The target is calpastatin from bacteria, or possibly one domain of it.

Target sequence: MGEFLTSDGADPFDLRRFVDAQERVYSSVLSELRDGRKRSHWIWFIFPQLKALGRSPTAIRYGIASLAEASAYLDHDVLGPRLRECAQLVAGIEGSSADEIFGWPDNLKVRSSMTLFARATADNADFRAVLDRFYDGAEDALTVEQLAR

Starting binder: SIEELEARKEALERIHAELQKIRGALQRVAKRPRAARARANGDDAKDFDKILKPLRAEIDAIGDKIAKLDEAIFMIGEEIEREESESDDDDESQ

Computed backbone of the complex, before any changes:
């Protein structure tokens, strides 16, 4: 579980940026997801999307550049479990649409993120469950197009 | 000051909430014409498109403003946190 933290210290994708961004807010993220409503501003680094889709400095800072980076994110001993925990909490929310939970445009970023990570691993049930529950099983076409390039 | 930054953040949060409400109302107005458009053919489809085009443009414009507010509010929050850290630090590193 924690073995990656004791390796040679290499972080070729600078995944530390996500760990640092999440450090002070992760408990609030869980509380908001358990309540079924996002109330604060954490979408970029909790549900990351492809960098190519980002237009703002924050979206670019926390954009994922490739499937290789997405796979490394999932293999990270802090970030992977956190993403799966967040996805599982989202999939369990009842009585609300994605627009009601996340608002605009964050509801689209969740779809983009779940599409990306569903394609980054064979063990993708957590991410597909979100797509199935809130997006009729439909992947984000922009993400799919970018990954096909 | 932190107080000024918090006041600015709060003001932007109020605008953000108002824009989300306006966007939601426009989406509700568009619901019936969108359903009718999906079933329409030929000239009837063109009539619904005349209603839907300006609604879509306004919804998109509001969404763009919301996205810019999200970025601004986040950056103000980061600045508040940085200033709180600086005020809590004594000179142990200096």

All structures and binding outcomes here come from computation, not measurement.

The first mutant combines R23V in binder helix 1 with F74S in helix 2, and is predicted to be very harmful. Binder R23 forms a salt bridge with target D99 and lies against W104, while binder F74 nestles against target W44, F45 and T58. Valine has no charge and serine has little surface to bury, so either could explain why no reliable complex emerges.

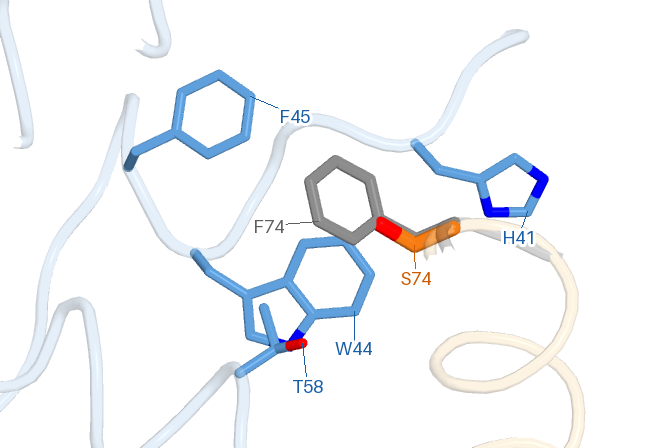
F74S, overlaid on the parent pose, near target H41, W44, F45 and T58, with the old side chain gray, the new one orange and the target blue. Dashes in these pictures mark polar contacts in a single prediction; only those that persist from model to model count as bonds in the text.

Pairing E71R with F74Y in helix 2 is expected to hurt badly. Binder E71 hydrogen-bonds to target S56 and T58, including the T58 backbone, and arginine cannot accept bonds as a carboxylate does. Tyrosine meanwhile brings a hydroxyl to a largely aromatic patch. Either may account for the uncertain placement.

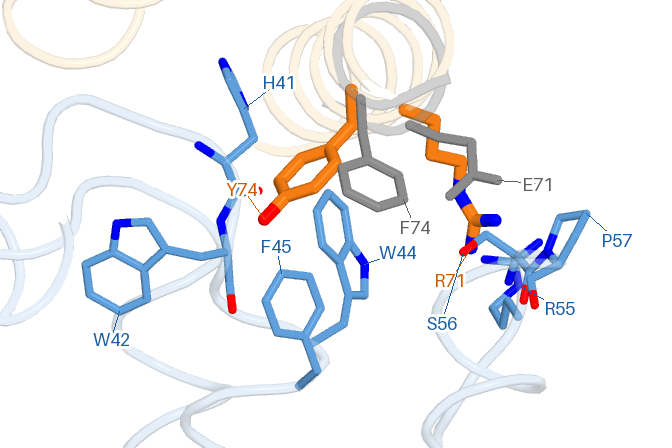
E71R and F74Y, overlaid on the parent pose, near target W44, F45 and S56.

G24R, in helix 1, gives a predicted gain. The glycine makes no lasting contact, whereas arginine reaches target D99 with a salt bridge and a backbone hydrogen bond, the likely source of the benefit. Binder Q20 also settles against target G103. This mutant becomes the parent sequence.

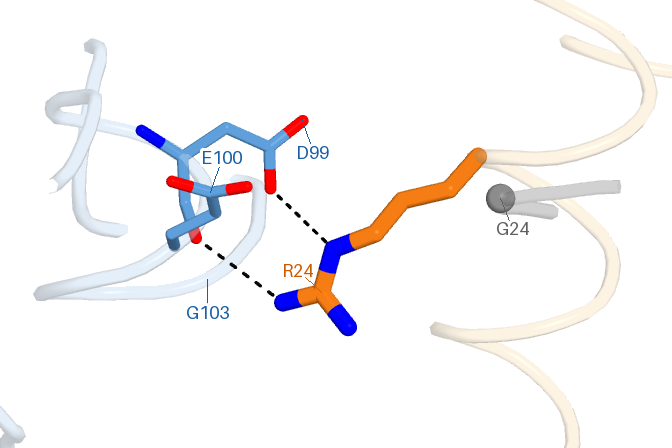
G24R beside target D99, E100 and G103.

Together, Q20V, G63L, I73A and F74Q are predicted to be severely damaging. In the parent, binder Q20 bonds to the backbone of target W104, G63 grazes that residue, I73 rests on target H41, and F74 covers W44 and F45. The mutant has no dependable pose, and lost hydrogen bonding, crowding and reduced hydrophobic contact are all plausible causes.

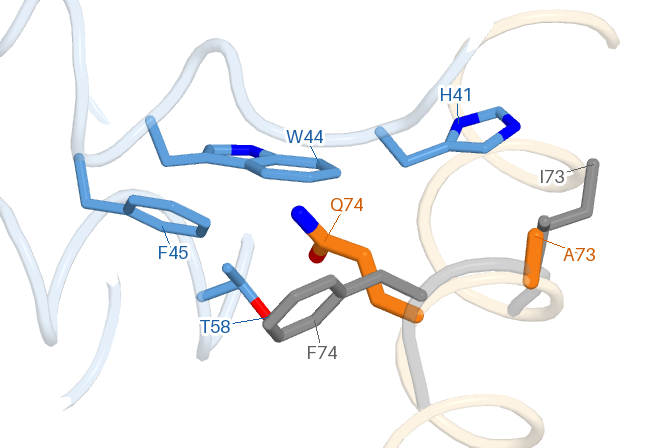
I73A and F74Q, overlaid on the parent pose, near target H41, W44 and F45.

With R24Q and D70N, the predicted loss is large. Glutamine cannot keep binder R24's salt bridge to target D99. Neutralizing binder D70, which lies on target W44 near the acidic D106, might seem to relieve repulsion, but the pair yields no convincing complex.

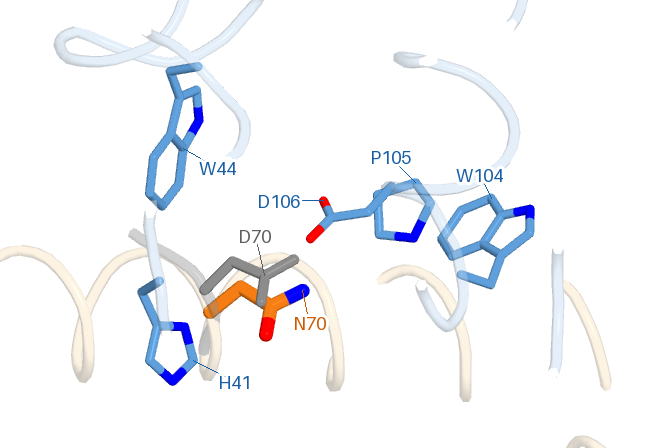
D70N, overlaid on the parent pose, among target H41, W44 and D106.

H16Y and Q20W, both in helix 1, are predicted to be helpful. Binder position 16, previously without a stable contact, now hydrogen-bonds to target K38 and leans on H41. Binder W20 trades glutamine's contacts with target W104 for packing on F102 and G103. The pose shifts, bringing binder E13 onto target H41 and binder R24 from target D99 to the like-charged R37. The added aromatic surface probably outweighs that repulsion, and both mutations enter the parent sequence.

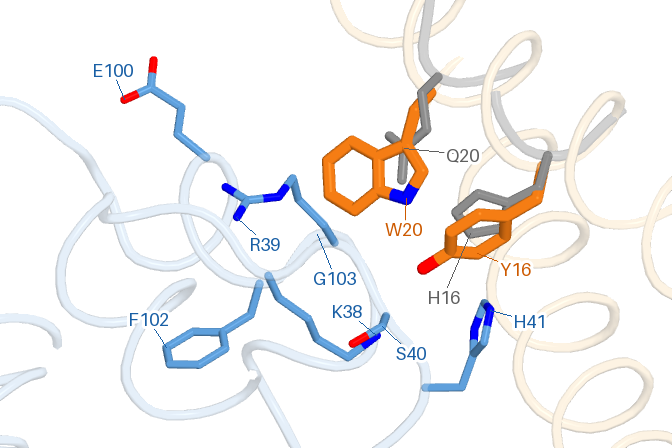
H16Y and Q20W near target K38, H41, F102 and G103, with the old binder overlaid on the new pose.

The mutant carrying Y16H and D43K is expected to hurt binding. Histidine still touches target H41 but drops the bond to K38, and binder D70 loses its packing on H41. Binder position 43, in helix 2, makes no regular contact in either form, so the smaller ring at 16 is the likelier cause.

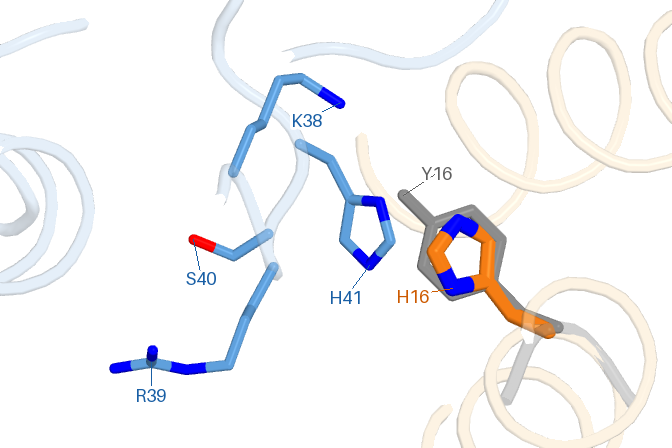
Y16H beside target K38, R39, S40 and H41.

R24N, G63R, E71K and E81K bring a heavy predicted loss. Binder R24's packing on target R37 is at stake, and a bulky side chain replaces the glycine beside target W104 and P105. The lysines replace the carboxylates that bond to target S56 and T58 and pair with target R24. No trustworthy pose remains to separate these effects.

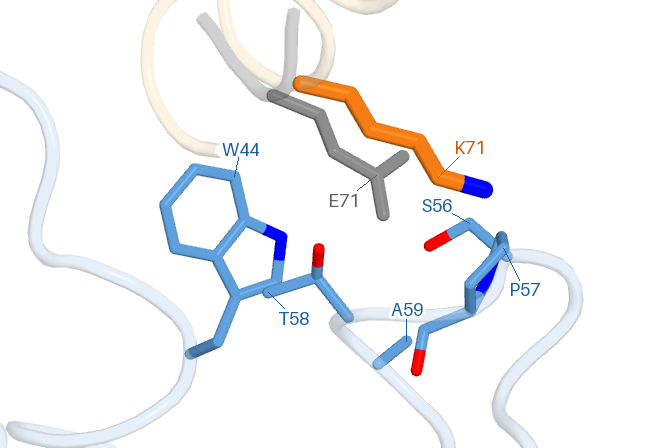
E71K, overlaid on the parent pose, near target W44, S56 and T58.

Combining Y16F and R23H is predicted to be highly damaging. Both helix 1 residues keep their packing, on target H41 and W104 respectively, but the hydrogen bond to target K38 and the salt bridge to D99 disappear. Binder Q27 also loses its bond to D99. Shedding these polar links together may matter, although the contacts alone may not explain so large a drop.

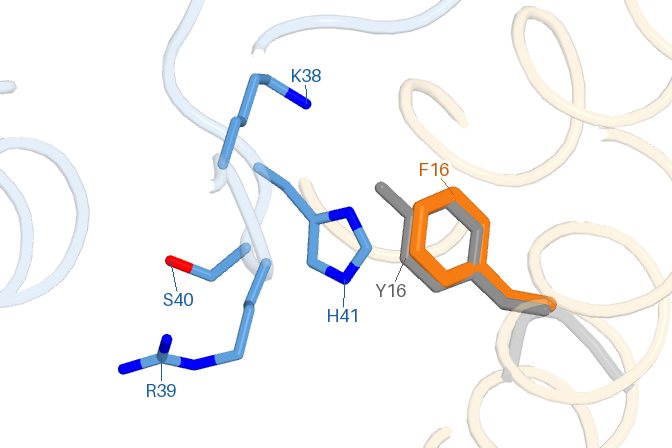
Y16F beside target K38, R39, S40 and H41.

E81L alone is predicted to be very harmful. This helix 2 glutamate forms a salt bridge with target R24, which leucine cannot replace, and the binder can no longer be placed reliably. The single mutation suggests that this charge pair is an important anchor.

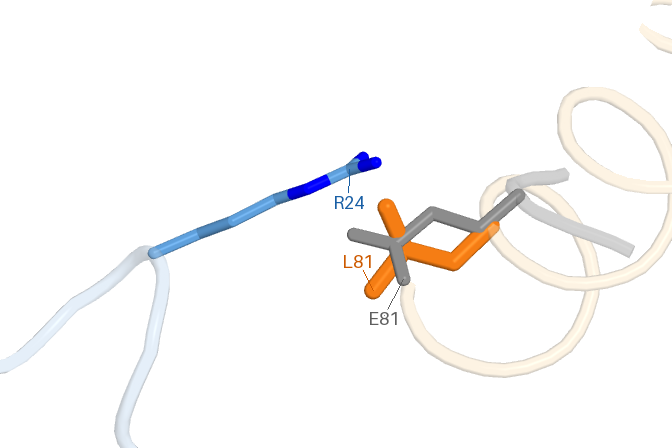
E81L, overlaid on the parent pose, facing target R24.

Y16F, A67S, D70T and I73V are jointly expected to hurt a great deal. Binder Y16 and D70 both bond to target K38 and, with I73, surround H41, while binder A67 sits against target P105. The mutations remove both links to K38 and alter the fit at H41 and P105, which may be why no clear pose survives.

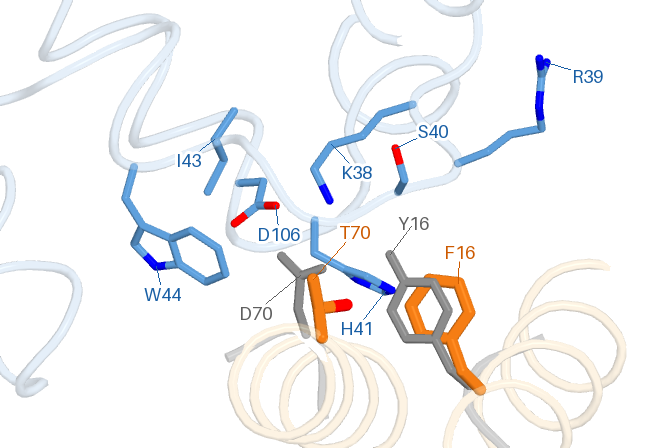
Y16F and D70T, overlaid on the parent pose, near target K38, H41 and W44.

For Q27F, D70N, I73A and E81D, the prediction is a large loss. Phenylalanine cannot make binder Q27's bond to target D99, and the next two mutations change the contacts with target K38 and H41. Aspartate at binder position 81 keeps the charge but may fall short of target R24. Without a credible complex, the blame cannot be divided.

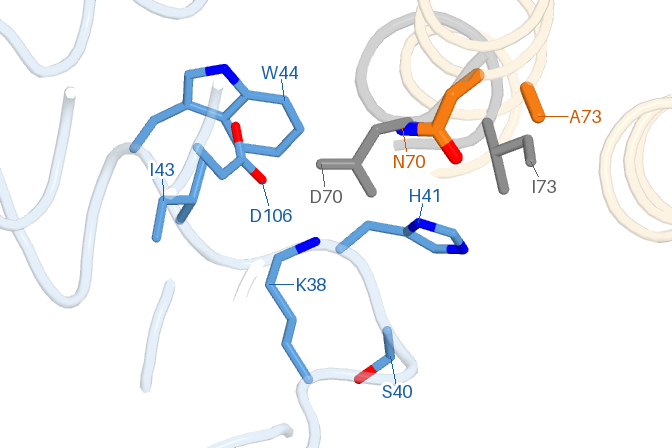
D70N and I73A, overlaid on the parent pose, near target K38, H41 and W44.

R23M, K46A, D60H and D89A are predicted to be advantageous. Binder M23 gives up the salt bridge to target D99 and only brushes W104. In helix 2, H60 lies on target W104 as the aspartate did, and positions 46 and 89 make no sustained contact. Binder Q27 now bonds to the target's D99 backbone and packs on E100, which also gains a salt bridge from binder K31. These contacts may explain the gain, even though binder Y16 loses its bond to target K38. Evidently neither that bond nor R23's salt bridge is indispensable. All four mutations pass into the parent sequence.

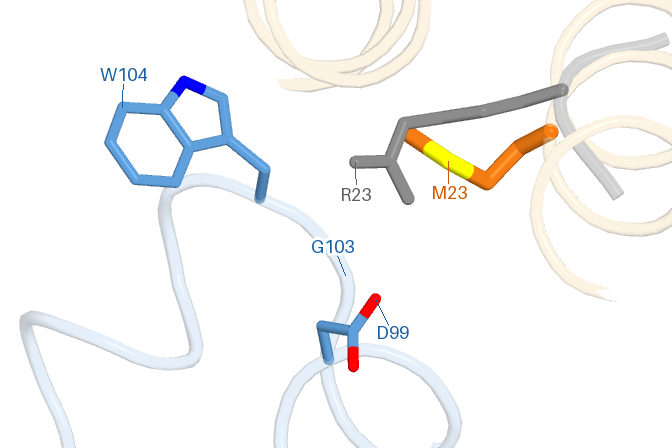
R23M near target D99, G103 and W104.

R28M with I59K is predicted to be harmless, but no improvement. Binder position 28 stays out of contact, while K59 in helix 2 forms a salt bridge with target D99. However, binder R34 loses its own bridge to D99, and binder D64 its bond to target W104. The exchanges seem to cancel, and the parent sequence stands.

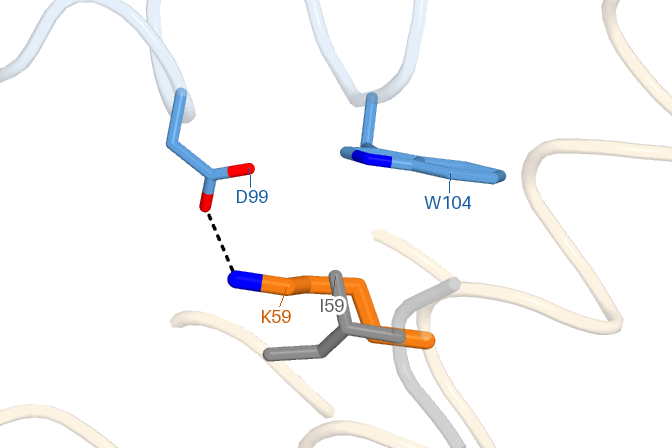
I59K near target D99 and W104.

Q27A and D64N produce a predicted loss. Binder N64 keeps the hydrogen bond to target W104, but A27 loses hold of D99 and E100, making it the likelier cause. The pose shifts, and binder E13 and Y16 leave target H41. New bonds from binder K9 and Y16 to the target backbone at R39 and D99, respectively, apparently do not compensate.

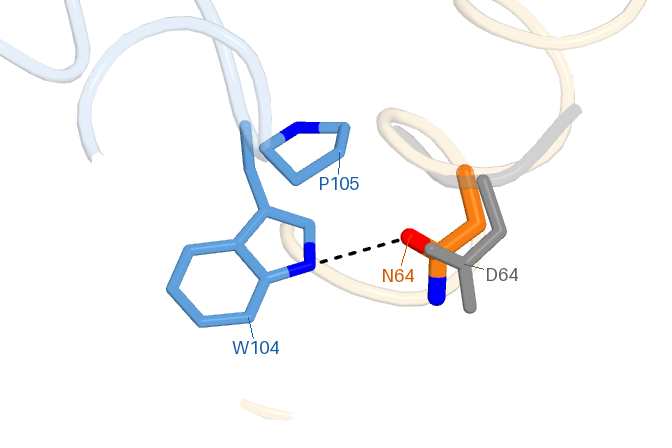
D64N beside target W104 and P105.

I59R plus D64E is predicted to be tolerated, leaving the outcome about level. Like lysine, binder R59 pairs with target D99 without a net benefit. Binder E64 packs on target W104 in place of hydrogen-bonding to it, so that bond appears replaceable. Neither mutation is kept.

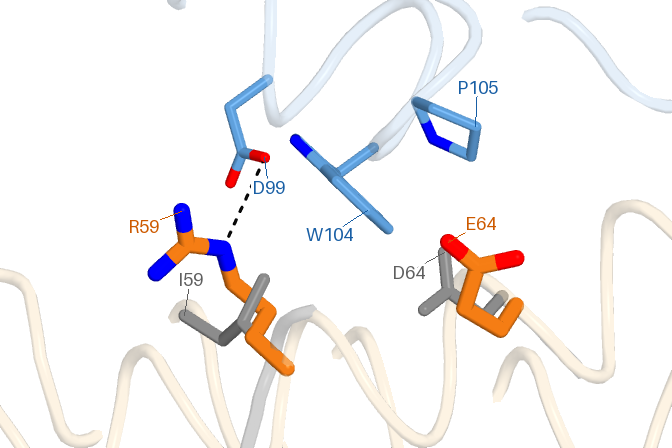
I59R and D64E near target D99, W104 and P105.

Little change is expected from H60R and D70S, and the parent sequence is retained. Binder R60 still rests on target W104. Binder S70 keeps the hydrogen bond and packing at target H41, losing the K38 salt bridge and W44 contact but also the like-charge encounter with D106. These effects may offset each other, so the earlier losses involving position 70 need not reflect its charge.

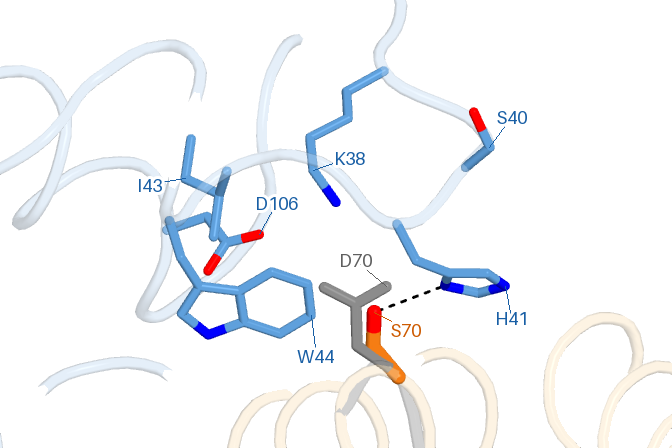
D70S among target K38, H41, W44 and D106.

The mutant with Y16T, Q27K, G63Y and A67T is predicted to be strongly damaging. It removes the binder's ring from target H41, replaces the glutamine at target D99 and E100, and enlarges two small helix 2 residues facing target W104 and P105. Lost packing and crowding could both underlie its poorly defined pose.

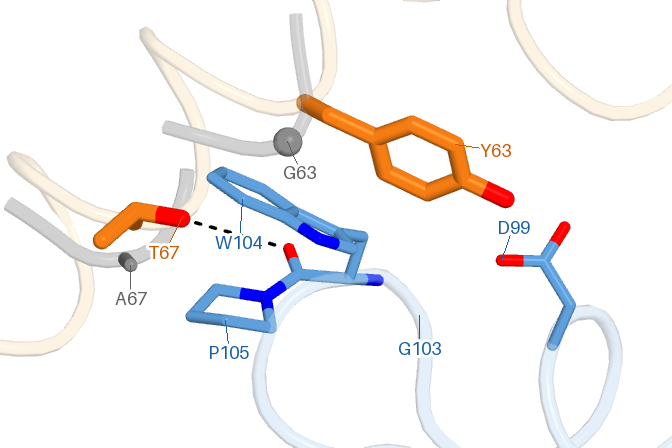
G63Y and A67T, overlaid on the parent pose, near target G103, W104 and P105.

The best design carries H16Y, Q20W, R23M, G24R, K46A, D60H and D89A. It is predicted to bind far better than the starting binder, with a confidently modelled interface.

Final binder: SIEELEARKEALERIYAELWKIMRALQRVAKRPRAARARANGDDAADFDKILKPLRAEIHAIGDKIAKLDEAIFMIGEEIEREESESDADDESQ

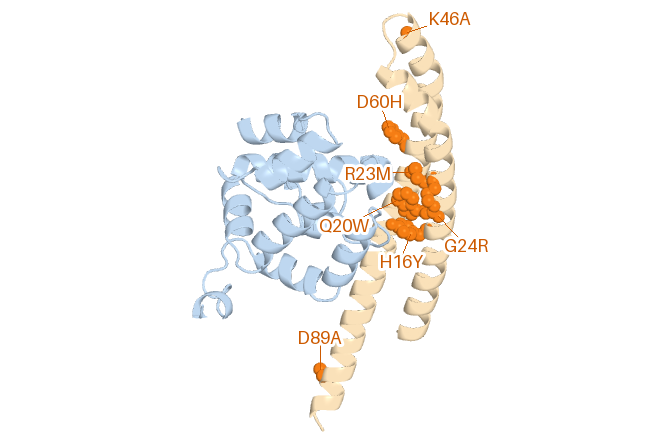
The final complex, with the target pale blue, the binder pale orange and side chains that differ from the start as orange spheres.

Against this target, the predictions favor a binder that uses both helices. Helix 1 offers large aromatics, Y16 against target H41 and W20 against F102 and G103, with E13 also bonding to H41. Its Q27, K31 and R34 meet the target's acidic D99 and E100. Arginine is favored over glycine at binder position 24, though that gain arises before the pose shifts.

On helix 2, the predictions favor keeping F74 on target W44, F45, T58 and Y62, I73 on H41, and E71 bonded to S56 and T58. Binder position 70 suits aspartate or serine bonded to target H41, and positions 60 and 64 accept some variety beside W104. The clearest single requirement is binder E81 opposite target R24.

The predictions disfavor leucine at binder position 81, and show no net gain from an extra positive charge at 59. They also caution against positive charge at 71, replacing F74 or Q27, shrinking Y16 or I73, and adding bulk at 63 or 67, although those mutations are only seen in combination with others.